Mutating a nanobody against an Lrp/AsnC family transcriptional regulator

The site posed a problem of mixed chemistry. A helix and neighboring strands presented greasy side chains interspersed with arginine and glutamine, so a binder had to cover nonpolar surface without stranding polar groups that water would otherwise satisfy. The target was an Lrp/AsnC family transcriptional regulator from a Chloroflexota bacterium, possibly a single domain of it, and the binder was a nanobody (VHH) of 114 residues.

Target sequence: MTSRSYVLLDVAQDKSQQAAETLRGEAGVVGADLVDGPPDVVVILEAPERMKLAQLITQAFQAVQSSVNRVYLLPVCREMTARPFSGAAERRRK

Starting nanobody: QVQLVESGGGLVQAGGSLRLSCAASGSIASFPLIGWYRQAPGKQRELVAAIFKDGDTVYADSVKGRFTLSRDNAKNTVYLQMNSLKPEDTAVYYCNVLSNRAYWGQGTQVTVSS

Folding the sequences together gives this model.
């Protein structure tokens, strides 16, 4: 199962293309698009699980943060899991 | 600018417990991602535990069942309760938040003696 997040960036004037190009080279980034906004760049990250996703989001953001004015981090919500049939669901204690 | 102040590190015997605190200069309720990292000498910094804005909490396999991350939004403080400590947990522990930038605390040393 894949964990996903959107990251929306307001980027300093004239830095959006460079930021998108840098982000496209970062681990876990499956897309980084310039949009007519704010925000200026929409980023999609994917990872095998939320633990890795958290690590990759932070790593990717640090690669471009000097050009970023504002970030909105929008992790895709966990799907509500139907009752585990066998009790083998990979639920984590909170 | 967000300032993070870490405390609670120290020397402890294997099997012991410590609670790390990270006090933020602003409201933590709005931070989309808060984490604890650690770095042992000569190793890369690794994520230990993180909490998403919705309260979902994730842990590295090496600490599951022993470490618990929690937050107190009223005190703008994030905690890492570390139980059943092992010498392998020896590291500098860093608090990290994402807001308009990635902010990092100064680090607090945890040393676990055998």
């Amino acid at each position: 199962m894949t964990s996903r997040s959107y990251v929306l960036l307001d980027v300093a004037q004239d830095k959006s293309q460079q930021a998108a190009e840098t982000l496209r080279g970062e681990a876990g980034v499956v897309g980084a698009d310039l949009v007519d906004g704010p925000p200026d760049v929409v980023v999609i990250l994917e990872a095998p699980e939320r633990m890795k996703l958290a690590q990759l989001i932070t790593q990717a953001f640090q690669a471009v943060q000097s050009s970023v004015n504002r970030v909105y981090l929008l992790p895709v919500c966990r799907e509500m899991t139907a009752r585990p049939f066998s009790g083998a669901a990979e639920r984590r204690r909170k | 600018q967000v300032q993070l102040v870490e405390s609670g590190g120290g020397l402890v015997q294997a099997g012991g417990s410590l609670r790390l605190s990270c006090a933020a200069s602003g409201s933590i309720a709005s931070f989309p991602l808060i984490g604890w990292y650690r770095q042992a000498p000569g190793k890369q910094r690794e994520l230990v535990a993180a909490i998403f804005k919705d309260g979902d909490t994730v842990y590295a396999d090496s600490v599951k069942g022993r470490f618990t991350l929690s937050r107190d939004n009223a005190k703008n403080t994030v905690y890492l309760q570390m139980n059943s400590l092992k010498p392998e947990d020896t590291a500098v522990y860093y608090c990290n938040v994402l807001s308009n930038r990635a902010y990092w605390g100064q680090g607090t040393q945890v040393t676990v003696s055998s």

All structures and effects on binding were computed, and none was tested by experiment. Residues are numbered sequentially along each chain, not by an antibody scheme, and mutations always refer to the binder.

In the starting model, the binder's CDR1 residues P32 and L33 lay against target L73. In CDR2, F52 packed on target R50, A54 and P75, D56 formed salt bridges with target R50 and R78, and V58 rested on target R50 and M51. The binder's framework L47 and W104 and CDR3 L98 and A102 lined the target helix from M51 to Q65. Each variant was made from, and compared with, the best design so far, called the parent sequence.

Variant 1. When D to H at position 54, V to T at 58, Y to M at 59 and S to T at 99 were modeled together, the complex was destabilized. In CDR2, H54 lost the aspartate's faint contact with target R50, while T58 kept the valine's packing and added a hydrogen bond to the backbone of target M51. Binder positions 59 and 99 remained peripheral. Removing an acid near an arginine may have cost something, but the contacts offered no clear explanation, and the parent was kept.

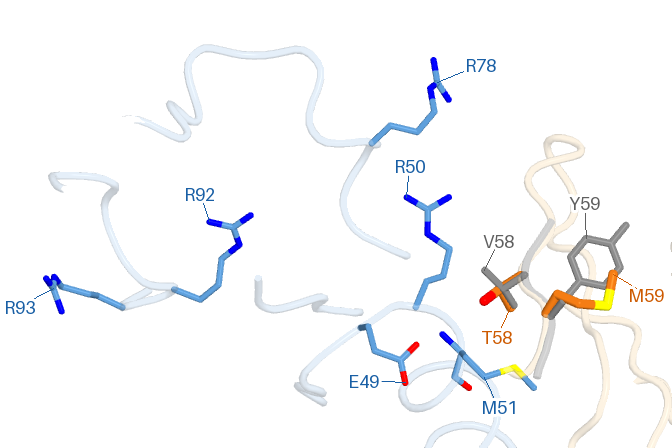
V to T at 58 and Y to M at 59 near target R50, M51 and R78, with old side chains gray, new ones orange and target residues blue. In every panel, a dashed line is a polar contact in that particular model; some don't hold up in repeat predictions, and the text doesn't count them.

Variant 2. K to R at position 53, in CDR2, was a neutral mutation for predicted binding. The lysine had no steady target contact, and the arginine only grazed target L73. Binder L33 and F52 lost packing on target L73 and A54, respectively. Exchanging one long cation for another at the rim apparently mattered little, and the mutation was not kept.

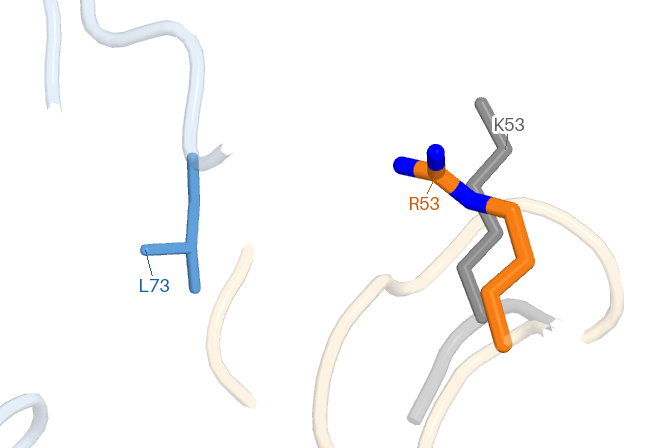
K to R at 53 beside target L73.

Variant 3. N to H at position 100 left the nanobody an equally good binder in the prediction. The CDR3 asparagine had brushed target F61, N69 and V71, and the histidine brushed F61, Q65, V68 and N69. Neither side chain took a firm hold, which probably explained the tolerance. The parent stood.

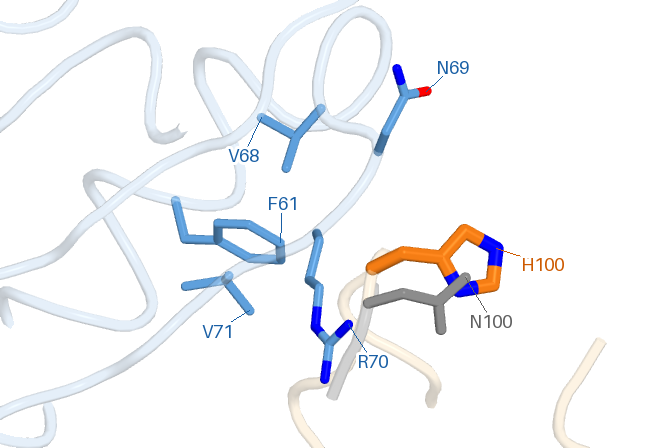
N to H at 100 among target F61, V68, N69 and V71.

Variant 4. Modeling D to Y at position 56 with V to E at 58 destabilized the complex. Y56 packed on and hydrogen-bonded to target R50, but the aspartate's salt bridges to R50 and R78 were gone. E58 kept the valine's packing and formed its own bridge to target R50, while binder F52 slipped off that arginine and target A54. Relocating the acid seemingly did not repay these losses, although neither mutation was tested alone. Both were dropped.

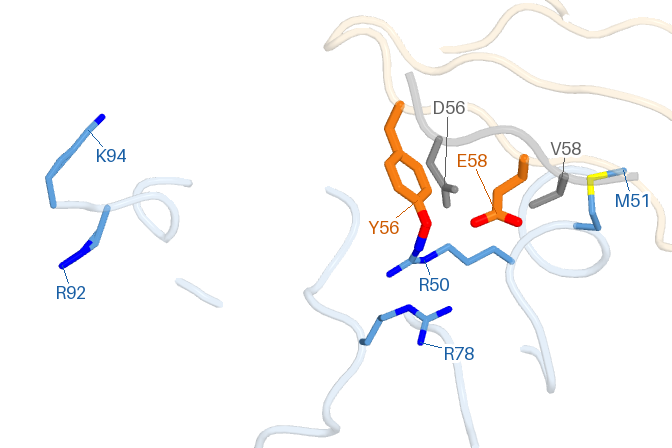
V to E at 58 and D to Y at 56 near target R50, M51 and R78.

Variant 5. L to F at position 33 counted as neutral for predicted binding. The CDR1 ring packed on target A54 and L73, just as the leucine had. Binder P32 and Y37 gained packing, while binder A102 lost its contact with target Q62 and its backbone hydrogen bond to Q65. Gains and losses may have canceled, and the leucine stayed.

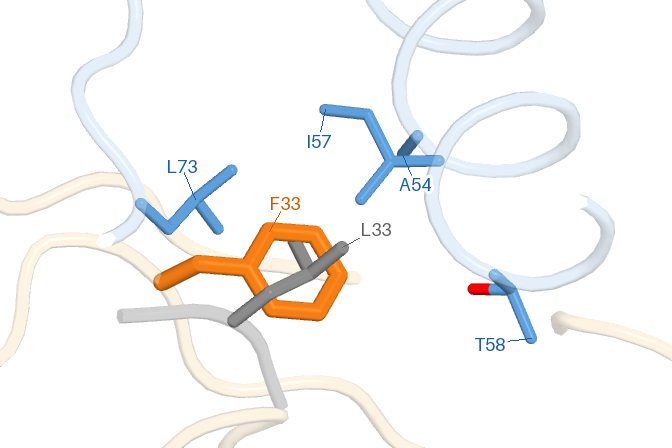
L to F at 33 near target A54, I57, T58 and L73.

Variant 6. A to L at position 50 with R to L at 101 left a far weaker predicted binder. The CDR2 alanine had lain just within reach of target A54, and the CDR3 arginine had skimmed target F61, Q65, S66 and V68. The variant could not be placed reliably on the target, so its contacts were unknown. A leucine at 50 may have crowded the helix, but the two effects could not be separated. Neither mutation was kept.

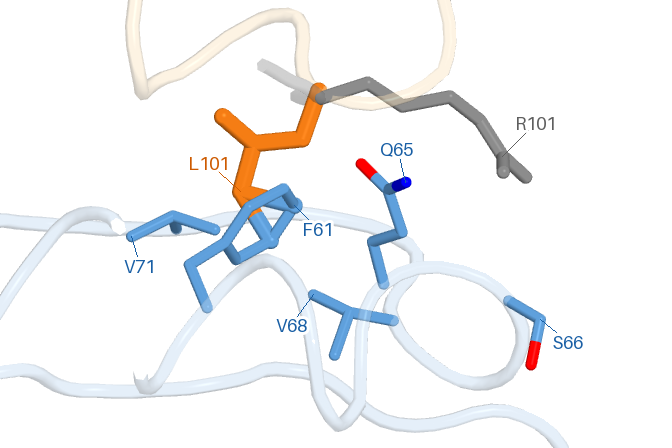
R to L at 101 near target F61, Q65, S66 and V68.

Variant 7. When D to W at position 54 was modeled, the stability of the complex was essentially unaffected. Where the aspartate had grazed target R50, the tryptophan packed on target L73, L74 and P75. However, binder F52 lost R50 and P75, and binder L33 lost L73. The large ring appeared to take over surface its neighbors had already covered, and it was not adopted.

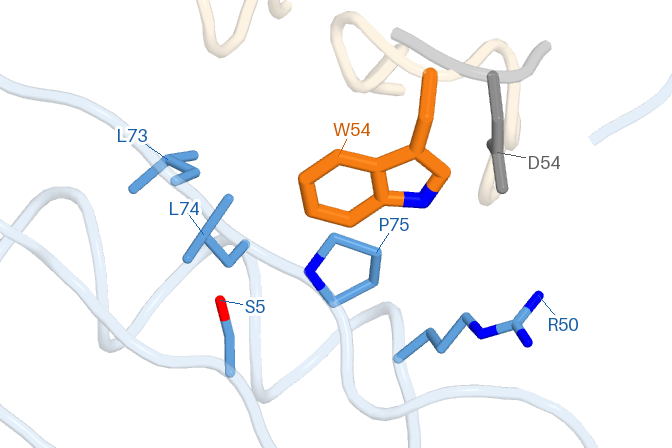
D to W at 54 with target R50, L73, L74 and P75.

Variant 8. The combination of F to Q at position 52, G to Y at 55, V to M at 58 and L to G at 98 was a large downgrade to predicted binding. No dependable binding geometry emerged. The mutations removed the binder's ring against target R50, A54 and P75 and its leucine against target T58, and put bulk at a CDR2 glycine that had made no steady contact. Lost nonpolar packing was a plausible cause, though no single mutation could be blamed. The parent was retained.

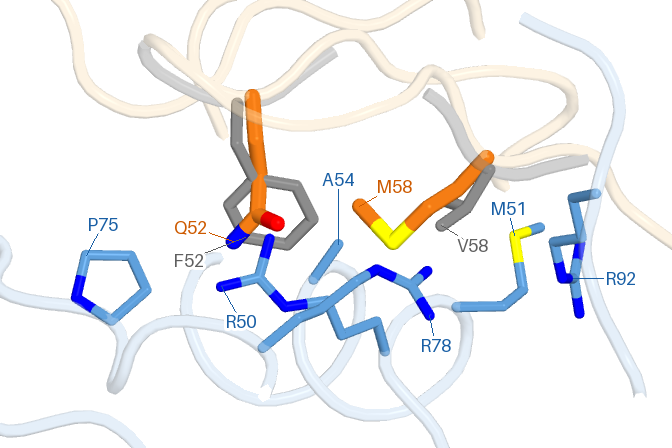
V to M at 58 and F to Q at 52, laid onto the parent's pose near target R50, M51, A54 and P75.

Variant 9. F to S at position 52, V to R at 58, S to D at 99 and R to K at 101 left a much weaker binder by prediction. The model again settled on no trustworthy arrangement. Serine could hardly have filled the space of the phenylalanine, and an arginine at 58 might have been repelled by target R50, on which the valine had packed. The two CDR3 positions had made only glancing contacts. The set was discarded.

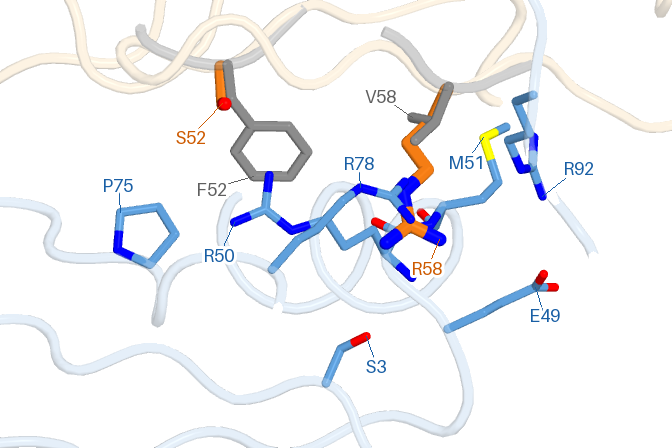
V to R at 58 and F to S at 52, laid onto the parent's pose near target R50, M51, P75 and R78.

Variant 10. When L to Q at position 33, F to L at 52, Y to M at 59 and L to F at 98 were modeled, the complex was severely destabilized. Its geometry was too uncertain to assign contacts. Binder L33, F52 and L98 had all packed on the target helix, so making the first polar while reshaping the others may have spoiled the fit. None was carried forward.

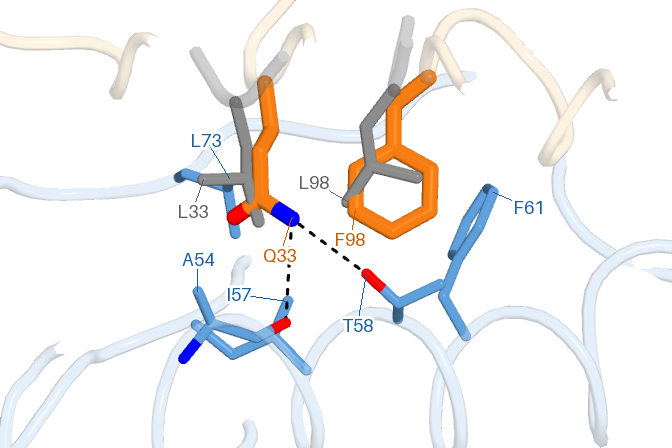
L to F at 98 and L to Q at 33 near target A54, T58, F61 and L73.

Variant 11. F to I at position 52 with Y to F at 59 amounted to a large downgrade in predicted binding. I52 only skimmed target R50, L73 and P75, without the phenylalanine's close packing, and binder D56 stopped packing on target R78. Position 59 grazed target M51 as before. Position 52 was therefore the likelier culprit, suggesting that a shorter, branched hydrophobe could not replace a flat ring. The parent stayed.

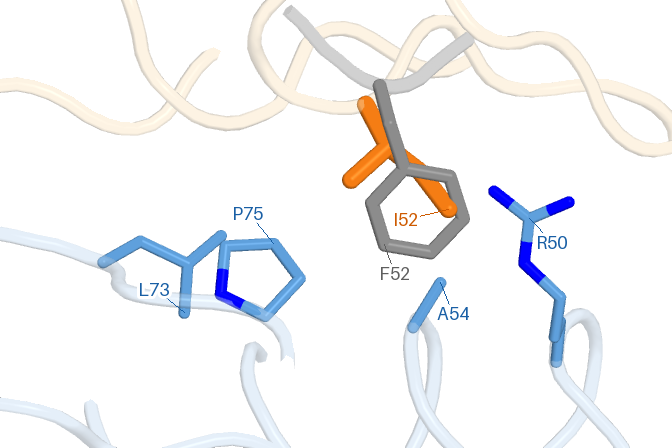
F to I at 52 with target R50, A54, L73 and P75.

Variant 12. I to V at position 28 with R to S at 101 left the nanobody a stronger predicted binder. CDR1 position 28 had no steady contact before or after, and S101, like the arginine, touched the target only lightly. The main changes were nearby: binder N100 formed a backbone-to-backbone hydrogen bond with target V71, and binder L98 moved from target T58 onto F61 and L73. The smaller residue may have let CDR3 settle against the strand, though it was not tested alone. This became the parent sequence.

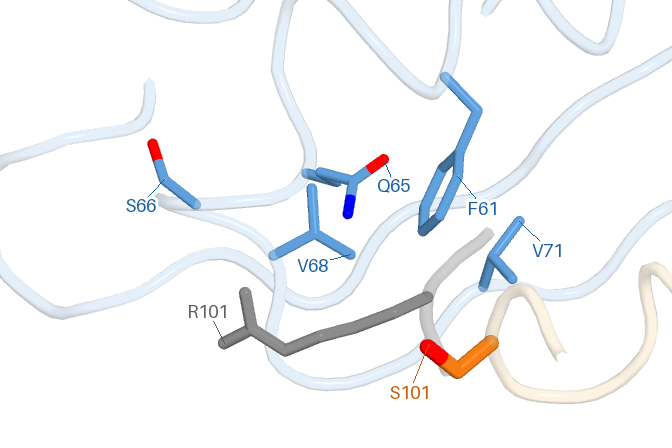
R to S at 101 near target F61, Q65, V68 and V71.

Variant 13. When P to Q at position 32 was modeled, the complex was stabilized. The proline had packed on target L73 and P75. The glutamine packed on target Y72 and L73 and hydrogen-bonded to the backbone of V71 and L73, while binder L98 gained packing on V71 and binder F52 regained target A54. A side-chain amide can both donate and accept hydrogen bonds, which proline's ring cannot, and this probably suited the exposed strand edge. Q32 joined the parent sequence.

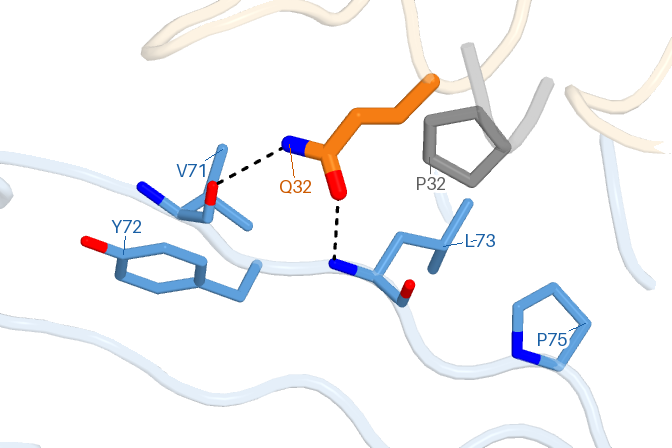
P to Q at 32 along target V71, Y72, L73 and P75.

Variant 14. Together, F to W at position 52, K to R at 53, T to I at 57 and A to L at 102 were an upgrade to predicted binding. W52 kept the phenylalanine's contacts and also reached target L53 and I57. Where the alanine had packed only on target F61, L102 covered T58, F61 and Q62, and its backbone hydrogen-bonded to Q65. Binder S101 and W104 gained hydrogen bonds to target Q65 and Q62, respectively. Binder I57 made no steady contact, and R53, neutral alone earlier, remained marginal. Fuller packing at 52 and 102 was the likeliest explanation, though neither was isolated. All four entered the parent sequence.

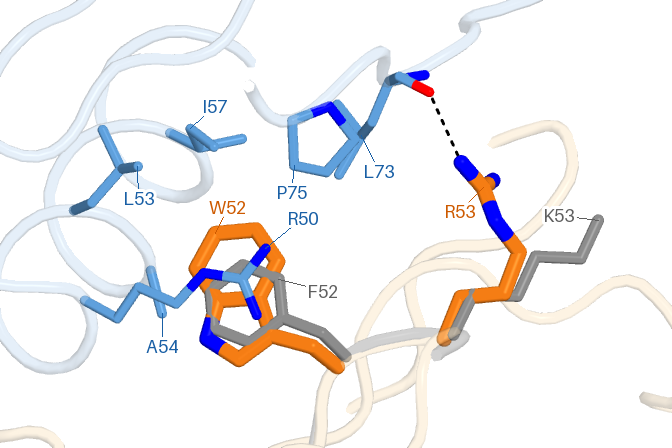
F to W at 52 and K to R at 53 near target R50, L53, A54, I57 and P75.

Variant 15. N to G at position 96 with N to S at 100 left an equally good binder in the model. G96 lost a faint contact with target T58. S100 kept the hydrogen bond to target V71, as expected for a bond between backbones. Binder D54 gained a salt bridge to target R78, perhaps offsetting the loss of binder W104's hold on target Q62. The parent was unchanged.

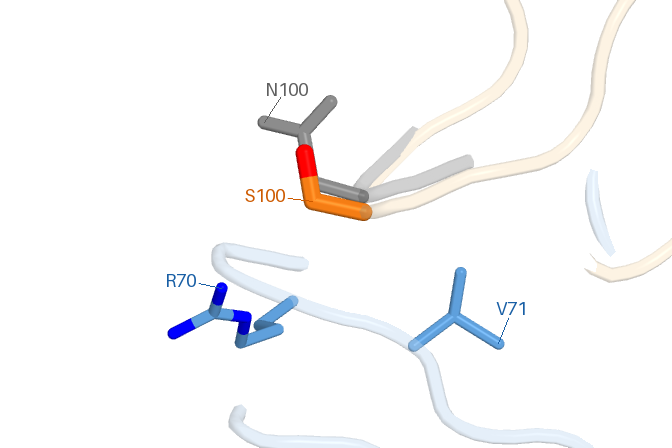
N to S at 100 beside target R70 and V71.

Variant 16. Modeling L to V at position 33 with S to T at 101 left the stability of the complex about the same. V33 only grazed target A54, where the leucine had packed. T101 preserved the hydrogen bond to target Q65 and added packing on F61, possibly as compensation. Neither mutation was kept.

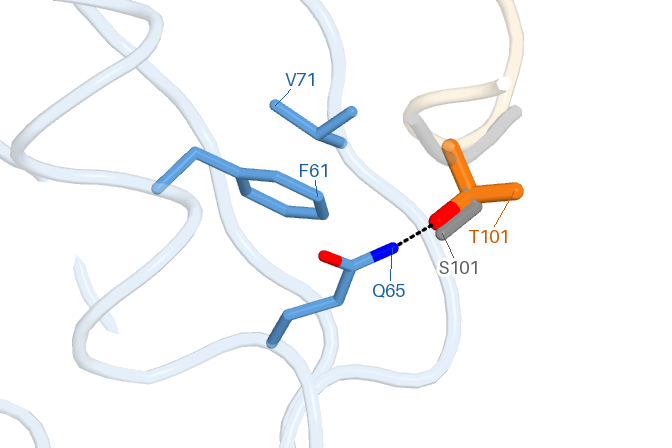
S to T at 101 near target F61, Q65 and V71.

The best design was variant 14, which carried V28, Q32, W52, R53, I57, S101 and L102. It was predicted to bind far better than the starting nanobody, with a confidently modeled interface.

Final sequence: QVQLVESGGGLVQAGGSLRLSCAASGSVASFQLIGWYRQAPGKQRELVAAIWRDGDIVYADSVKGRFTLSRDNAKNTVYLQMNSLKPEDTAVYYCNVLSNSLYWGQGTQVTVSS

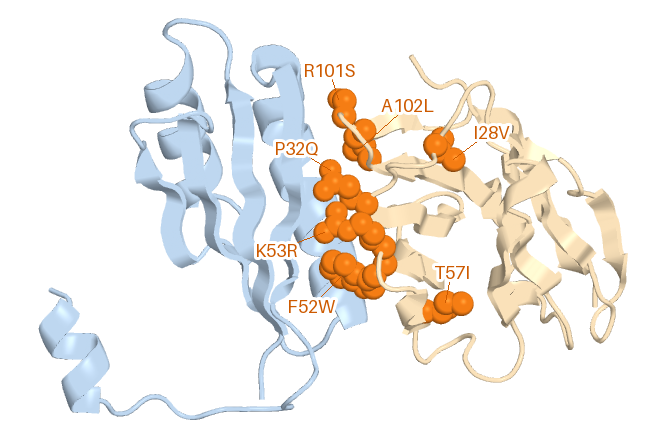
The final complex, with the target pale blue, the binder pale orange and side chains that differ from the start as orange spheres.

The predictions favored a binder that covered the target's helix with nonpolar side chains and hydrogen-bonded to its strand edge. Binder position 52 called for a large aromatic, with tryptophan reaching across target R50, L53, A54, I57 and P75. Leucines at binder positions 98 and 102 flanked target F61, supported along the helix by framework Y37, L47 and W104. Glutamine at binder position 32, the only mutation to improve predicted binding alone, engaged the backbone of target V71 and L73, and the backbone of binder position 100 also paired with V71. Serine or threonine suited binder position 101, facing target Q65, and binder D54 and D56 paired with target R50 beside the packing of V58.

Binder positions 33, 53 and 100 tolerated the modest changes noted above. The predictions argued against a nonaromatic residue at 52, since every such variant fared far worse. More tentatively, they argued against replacing D56 or V58, changing L98 to glycine or phenylalanine, or pairing leucines at 50 and 101, all of which were tried only in combinations.